Student: The target is a GNAT family N-acetyltransferase from Actinomycetes, with this sequence: METQVNVPAEAARDNAAWCDLMCRAHGRPGTFTGRAWTNPVRTPPFYPDAVTLSPEATAADVLGRIDAGAGATVKDSFAVLDLPGFDVLFEAQWIHRAAPEPAGAPWEVVRDPATLAEWEQACFGGETTGLFPPALLTEATIVYGRSGGAVLTATGPAVGVSNVFGADLDATWADALATAAALFPGRPLVGYETDPEPALHHGFTPIGPLRVWLHP

The starting design is an 89-residue minibinder: KLTYSQIQLLKFLFRFFMKLIRNNKKFKKALKELLDEDEEVAEEYEELKKMFKDFLKNPDKFSEDDYEEILSIFLDFVKKIRKKIEDEQ

Co-folded model of the target and the binder:
């Protein structure tokens, strides 16, 4: 009962904090309000200009606080917005699971710039360079191993799992859970996926939709 | 001649699309079915790929009109794919 109250809002806040960390690593910190995280300056690729934090957030809570022209992206964490002039880029599901049990094959924490560059190449299929700057290494938990990698964020009661990649997603999710259990024992996990099915096979459940809007 | 923001958006959209095709089996399946079902959609897809390839090779040769055309075609295509996935759920 109590574990499900506002879990999507918790996931959204953790994700917004991760987005803000990425923006800070690029010298572009954003601003939190009760209803949204927003950045008035265009954010890095793959990172939204806004993340809503409440199902009561409106277009007005967002559009006046960002560079809302061509290229703006808004993460509509509760899939409730109507943004005139924007198109839906993708939809996804927030996912949640109870704290994973300890297991024997956790990934390693990335601690040096060369390994971070390798991680980025693996995560983004070689499509980006310098998207994850070395400044992240002091504040982010970026994890990597043979079966893939992820980012783990612990800004609230649950640990956020994002940027999950790997060639064999079954092995990837098993090792992501082992890593989360090792680094953040006893903590439930949240995240989102456009195709949640691999995660669902590893004990996650969908807990609500989200939508990312793009202004063309 | 495009702004920095416009260039970065088109690069992002290409990367985003490639990541979806690579990592999302439902998206990949829906795309294949759309291409198999409709010759005009398949032609549009080939044109879209060519436009992105040309853009990545020579972004300086792209105009504001080219930018609007690529975005429109891309977003319409993503919408078709999402609807295909939705209809099969």

How does it sit on the target?

Tutor: Mainly through helices 1 and 4. On helix 1, Leu9 and Leu13 meet target Leu214, Phe12 lies against target Pro45, Phe46 and Leu89, and Phe16 covers target Leu89 and Phe90. Binder Arg15 reaches target Phe46 and Glu127, while Leu20 and the loop residue Asn24 meet target Thr194. On helix 4, Leu71 and Leu75 rest on target Pro216, and Arg82 on target Val88. These structures and all effects on binding come from computation, not from experiment.

Student: What happens with p.Gln8Asp/p.Met18Lys?

Tutor: Predicted binding is stronger, so this mutant becomes the template, the design on which further replacements are made. In helix 1, Met18 has no lasting partner, whereas Lys18 forms a salt bridge with Glu127 in a target loop. Gln8 only grazes target Pro45, and Asp8 makes no stable contact. The new charge pair is the likelier cause, though neither replacement is tested alone.

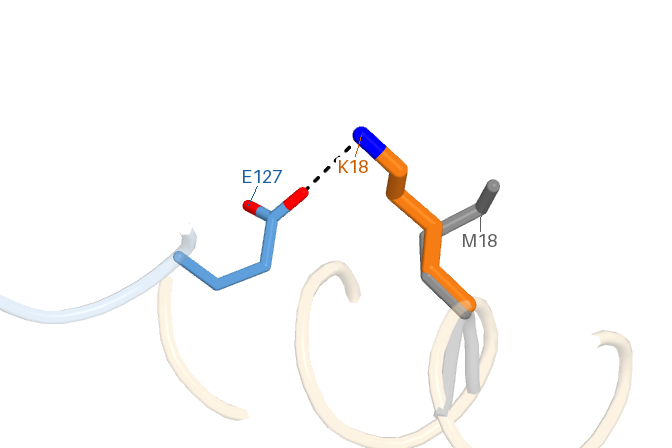
The p.Met18Lys replacement beside target Glu127, with the old side chain gray, the new one orange and the target blue. Dashes in these pictures mark polar contacts in a single prediction; the text goes by what most predictions agree on, which may be fewer bonds.

Student: And p.Phe12Met/p.Arg82Lys?

Tutor: The modelled interaction gets weaker, and the template stays. Met12 keeps target Phe46 but gives up Pro45 and Leu89. On helix 4, Lys82 hydrogen-bonds to the backbone of target Val88, a residue that arginine lies against. Either change in packing could be responsible.

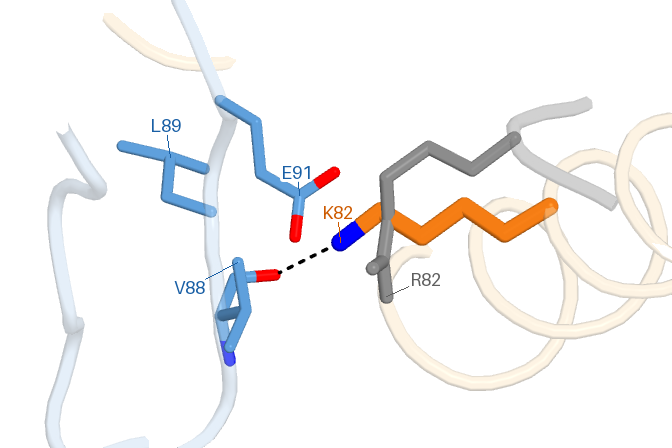
The p.Arg82Lys replacement near target Val88, Leu89 and Glu91.

Student: What about p.Phe12Ile/p.Arg82Tyr?

Tutor: That pair is predicted to be damaging and is dropped. Ile12 retains only target Pro45. Tyr82 trades target Val88 for Phe90 and Glu91, with a hydrogen bond to the Glu91 backbone. Elsewhere, binder Arg15 gains a salt bridge to target Glu127 while Lys18 loses its packing there. New contacts evidently do not guarantee a better design.

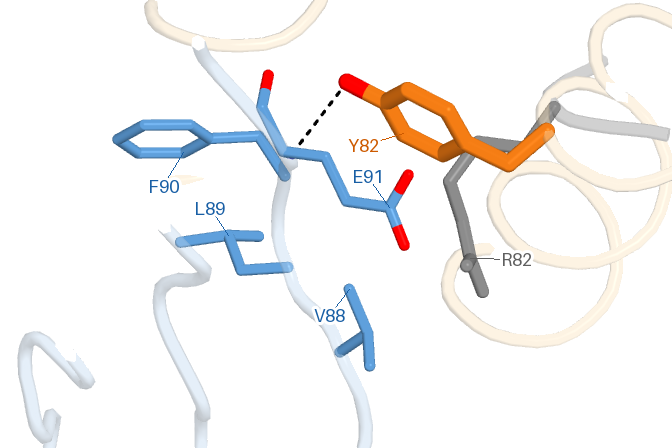
The p.Arg82Tyr replacement with target Val88, Leu89, Phe90 and Glu91.

Student: How does p.Phe12Val/p.Asn24Tyr fare?

Tutor: Predicted binding is weaker, so the template is unchanged. Val12 holds target Pro45 and Phe46 without reaching Leu89, which binder Leu13 now touches. Tyr24 lies against target Asp195 and lacks the hydrogen bond that Asn24 makes to target Thr194. A bulky ring may suit this polar spot poorly, but this mutant cannot separate the two replacements.

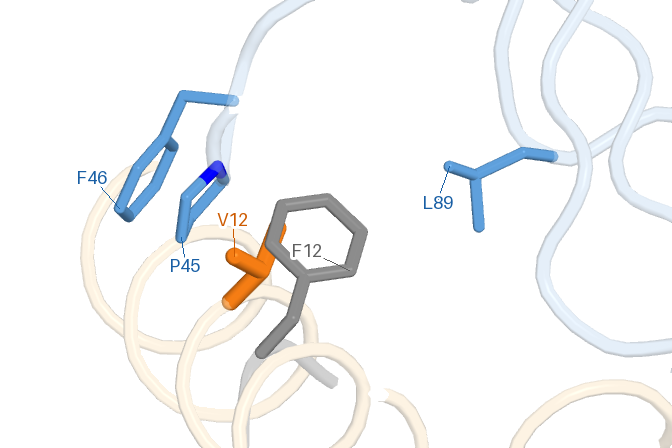
The p.Phe12Val replacement with target Pro45, Phe46 and Leu89.

Student: What does p.Arg15Val/p.Leu56Arg do?

Tutor: It is predicted to be advantageous, and both replacements enter the template. Val15 keeps arginine's contacts with target Phe46 and Glu127, minus the hydrogen bond to the Glu127 backbone. On helix 3, where Leu56 has no regular partner, Arg56 forms a salt bridge with that glutamate. The binder also shifts: its Asp8, Phe14 and Asn24 now meet target Pro45, Glu127 and Asp195, respectively, while its Leu9 leaves target Gly71 and its Lys18 loses packing against Glu127. The gain may come from the overall repositioning.

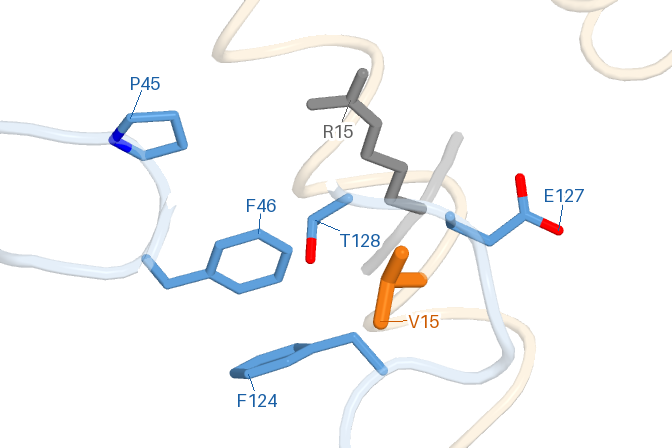
The p.Arg15Val replacement among target Pro45, Phe46, Phe124 and Glu127.

Student: And p.Lys19Met/p.Arg22Ile?

Tutor: Predicted binding is about the same, and neither is kept. Lys19 hydrogen-bonds to the backbone of target Cys123, whereas Met19 leans on target Phe124, perhaps an even trade of a polar contact for a nonpolar one. Binder position 22 has no consistent partner either way.

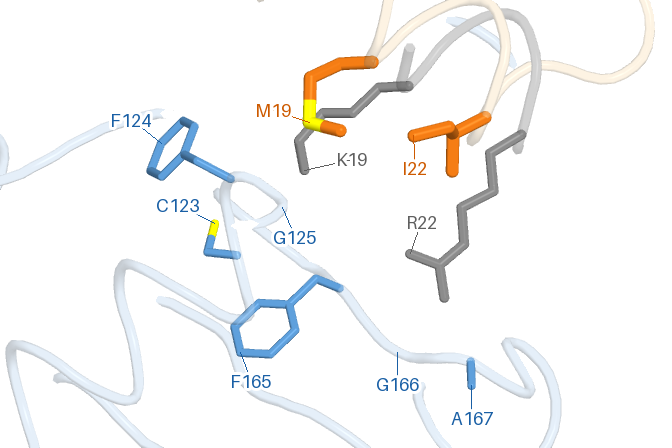
The p.Lys19Met/p.Arg22Ile replacements near target Cys123, Phe124 and Gly125.

Student: What follows from p.Arg56Val alone?

Tutor: It is predicted to be tolerated, with no gain, so Arg56 stays. The salt bridge to target Glu127 disappears, as does binder Phe14's contact there, while Leu9, Leu13 and Leu20 pick up target Gly71, Leu214 and Thr194. Either the bridge contributes little or the rearranged packing compensates.

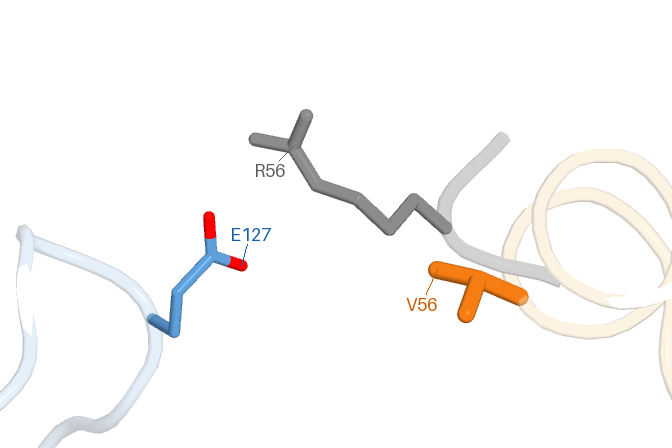
The p.Arg56Val replacement beside target Glu127.

Student: And p.Arg56Tyr?

Tutor: Again the modelled interaction hardly changes, and the template stands. Tyrosine only brushes target Glu127, while binder Leu13, Lys19 and Leu20 gain packing elsewhere. Together with valine, this suggests that the Arg56 salt bridge is dispensable and should not be assumed to explain the earlier improvement.

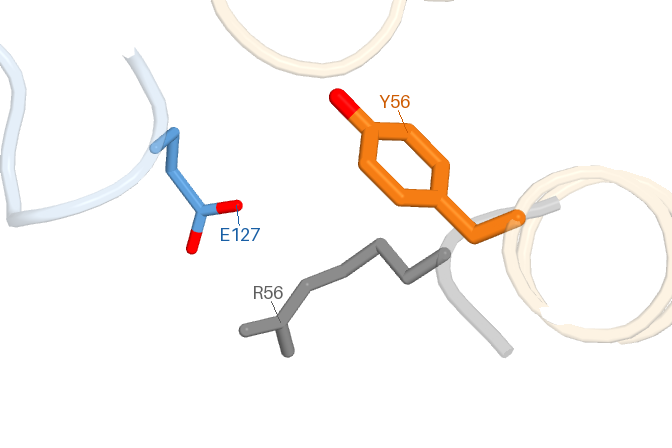
The p.Arg56Tyr replacement beside target Glu127.

Student: What about p.Phe12Val/p.Asp87Ala?

Tutor: Predicted binding is much stronger, and this becomes the template. In the shifted arrangement Phe12 touches target Phe46 and Leu89, whereas Val12 sits against Pro45 and Phe46. Binder position 87, on helix 4, makes no lasting contact as aspartate or alanine. A compact nonpolar side chain may fit these target rings well, and alanine generally favors helices, but the contacts do not explain so large a gain. Val12 also appears in an earlier losing pair, so the accompanying replacement or the template seems to matter.

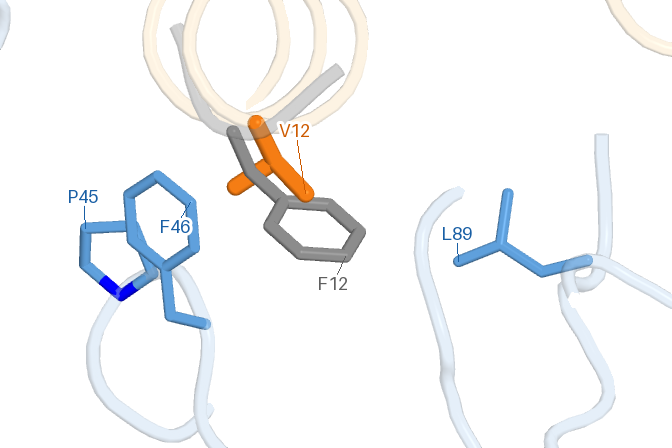
The p.Phe12Val replacement near target Pro45, Phe46 and Leu89.

Student: How does p.Ser5Asp/p.Val15Phe compare?

Tutor: It is predicted to be neutral and is not carried forward. Binder position 5 only skims target Arg42 with either side chain. Phe15 keeps target Phe46 and exchanges Glu127 for Phe124, while binder Arg56 loses packing against Glu127. There appears to be room for a ring at position 15, without evident benefit in this pair.

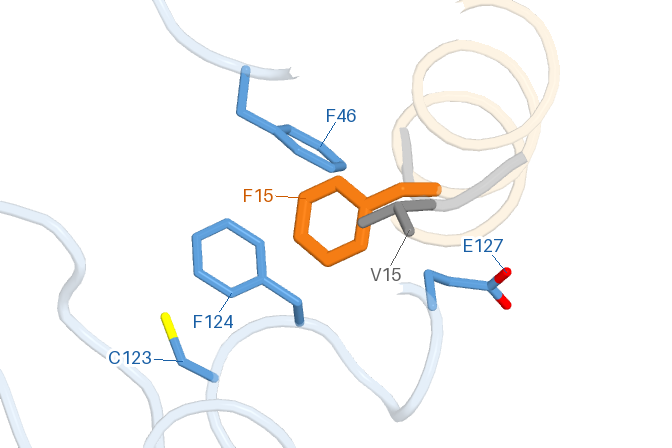
The p.Val15Phe replacement with target Phe46, Cys123, Phe124 and Glu127.

Student: What does p.Asn23Arg do?

Tutor: Predicted binding stays level, so Asn23 remains. Asparagine grazes target Asp195, and arginine grazes both Asp195 and Leu169. Such marginal contacts probably offer little to gain or lose.

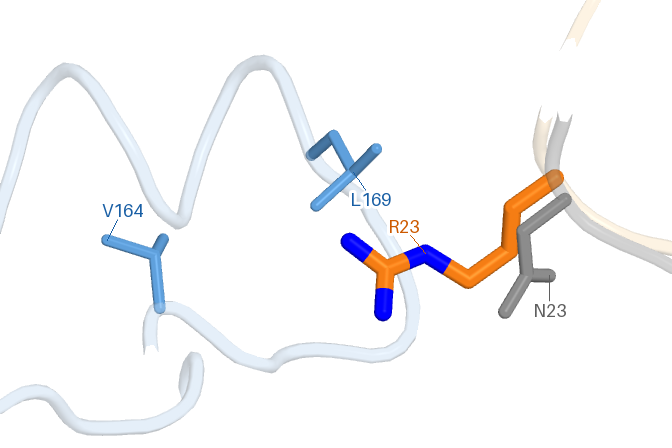
The p.Asn23Arg replacement near target Val164 and Leu169.

Student: And p.Leu20Glu?

Tutor: The modelled interaction gets stronger, and Glu20 joins the template. Leu20 has no steady partner in the preceding template, but glutamate both lies against target Thr194 and hydrogen-bonds to it. Threonine offers polar as well as nonpolar surface, so a side chain that can accept a hydrogen bond plausibly suits it better. This single replacement earns the credit, even though binder Phe16 loses target Leu89.

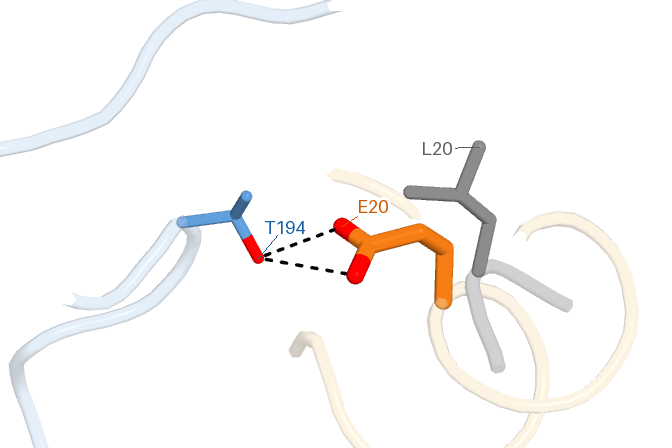
The p.Leu20Glu replacement beside target Thr194.

Student: What happens with p.Asn58Asp/p.Phe77Val?

Tutor: The pair is predicted to be tolerated but adds nothing, and it is left out. Neither binder position, 58 in a loop or 77 on helix 4, engages the target consistently before or after. Binder Leu75 loses target Leu214 at no apparent cost.

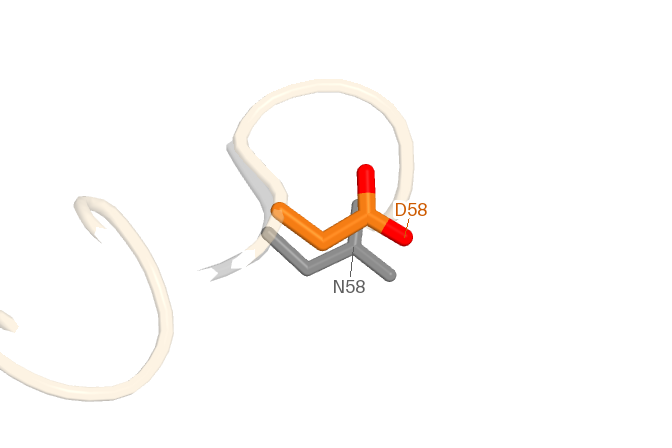
The p.Asn58Asp replacement, with no target residue near enough to be drawn.

Student: How about p.Asn24Tyr by itself?

Tutor: Predicted binding is much weaker, so Asn24 stays. Both side chains rest against target Asp195, and the visible loss lies elsewhere, between binder Phe74 and target Leu89. A large ring in this loop may disturb how the helices sit, although the contacts scarcely account for the size of the drop. Tyr24 is now a plausible culprit in its earlier pairing with Val12.

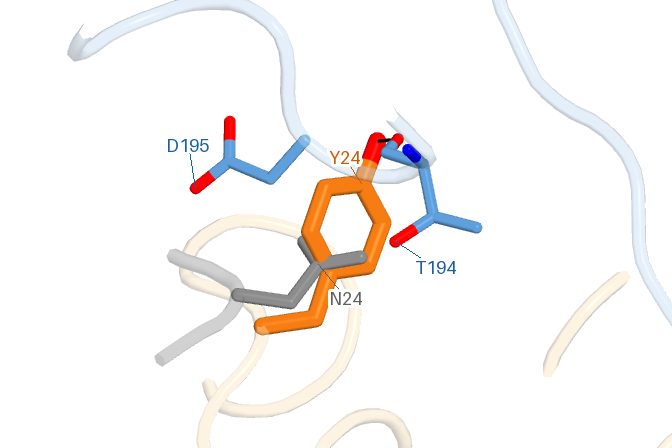
The p.Asn24Tyr replacement with target Thr194 and Asp195.

Student: What does p.Asn23Arg give on the template containing Glu20?

Tutor: The modelled interaction is essentially unchanged, and the template is retained. Asn23 now rests on target Leu169, and arginine does the same. Its extra length and charge find no new partner.

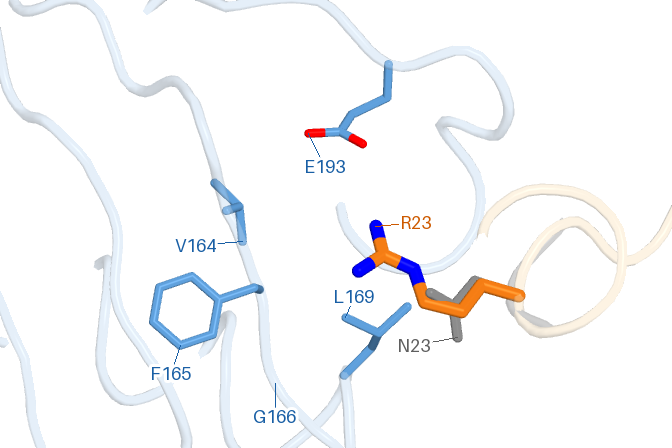
The p.Asn23Arg replacement near target Val164, Leu169 and Glu193.

Student: And p.Phe16Met/p.Asn24Tyr?

Tutor: This mutant is predicted to be damaging and is set aside. Met16 keeps target Phe90 and adds Leu89, while Tyr24 stays against target Asp195. On helix 4, Phe74 loses target Leu89 and Leu75 loses target Pro216. The drop is smaller than with Tyr24 alone, so methionine may soften it, but Met16 is not tested by itself.

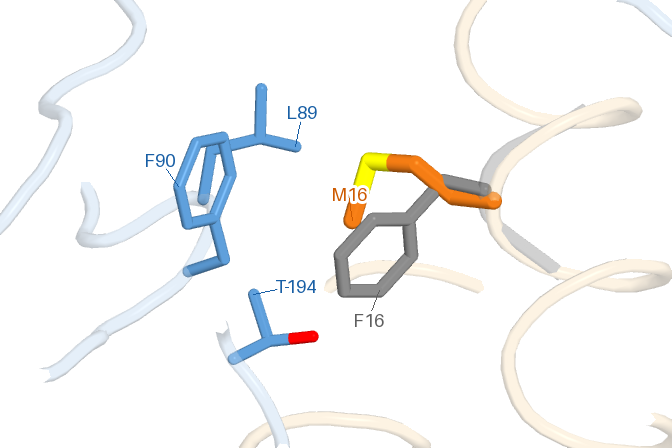
The p.Phe16Met replacement with target Leu89, Phe90 and Thr194.

Student: What is the effect of p.Val12Asp?

Tutor: The modelled interaction gets far weaker, and Val12 is kept. Aspartate still touches target Pro45, but replaces packing against Phe46 with a hydrogen bond to its backbone. Binder Leu13 also gains target Leu89. Those additions probably cannot repay the cost of stripping water from a charged group beside nonpolar rings.

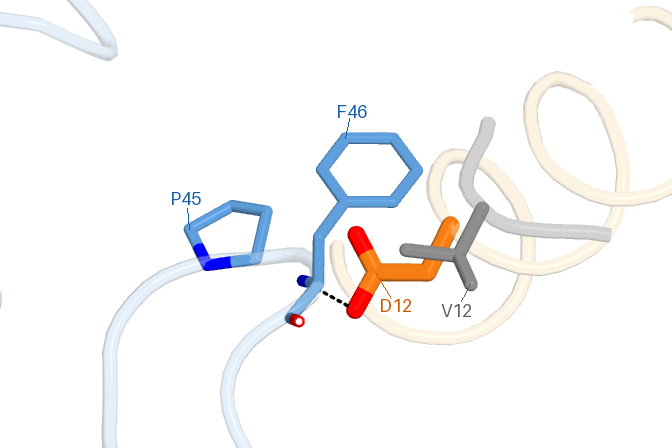
The p.Val12Asp replacement beside target Pro45 and Phe46.

Student: And p.Lys11Arg/p.Glu86Arg?

Tutor: Predicted binding is about the same, so neither is adopted. Lys11 only brushes target Phe46 and Glu127, whereas Arg11 settles against Glu127. On helix 4, Glu86 sits near the like charge of target Glu91, and Arg86 turns that into a salt bridge. The contacts look favorable and do not explain the lack of gain, though water may screen such charges.

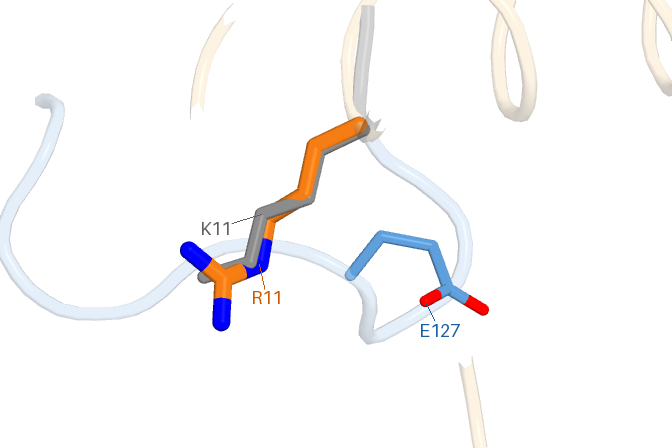
The p.Lys11Arg replacement beside target Glu127.

Student: Which design comes out best overall?

Tutor: The template carrying p.Gln8Asp/p.Phe12Val/p.Arg15Val/p.Met18Lys/p.Leu20Glu/p.Leu56Arg/p.Asp87Ala. Its predicted binding is much stronger than the starting design's, and its interface is modelled with confidence.

Its sequence is: KLTYSQIDLLKVLFVFFKKEIRNNKKFKKALKELLDEDEEVAEEYEELKKMFKDFRKNPDKFSEDDYEEILSIFLDFVKKIRKKIEAEQ

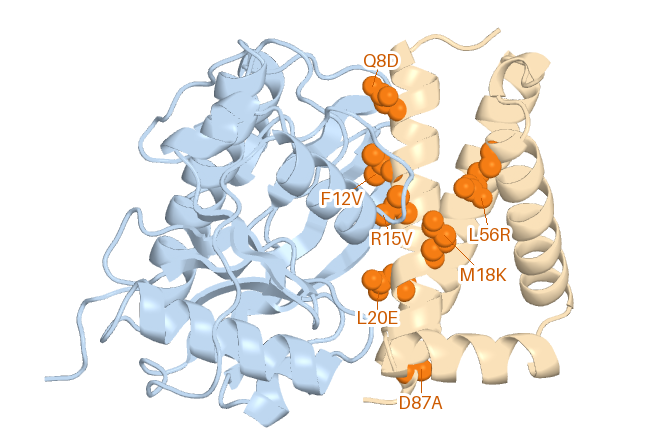
The whole final complex, with the target pale blue, the binder pale orange and the side chains that differ from the start as orange spheres.

Student: So what does this target want from a binder?

Tutor: The predictions favor a nonpolar face built from helices 1 and 4. Binder Val12 covers target Pro45 and Phe46, Val15 also meets Phe46, and Phe16 and Phe74 meet target Phe90 and Leu89. Binder Leu9, Leu71 and Leu75 cover the patch around target Leu214 and Pro216, although these leucines and Phe74 are never varied.

Around that face, the predictions favor selected polar partners. The clearest is glutamate at binder position 20, hydrogen-bonding to target Thr194, with the small, polar Asn24 retained beside target Asp195. Binder Lys18 and Arg56 pair with target Glu127, but position 56 also accepts valine or tyrosine. Binder Arg82 hydrogen-bonds to the backbone of target Val88 and Leu89 and seems worth keeping, with the caveat that both losing mutants there also change position 12.

The predictions argue most strongly against aspartate at binder position 12 and tyrosine at 24. They also show no reward for arginine at 23, or at 11 and 86 together, so an extra salt bridge is not enough reason to expect stronger binding.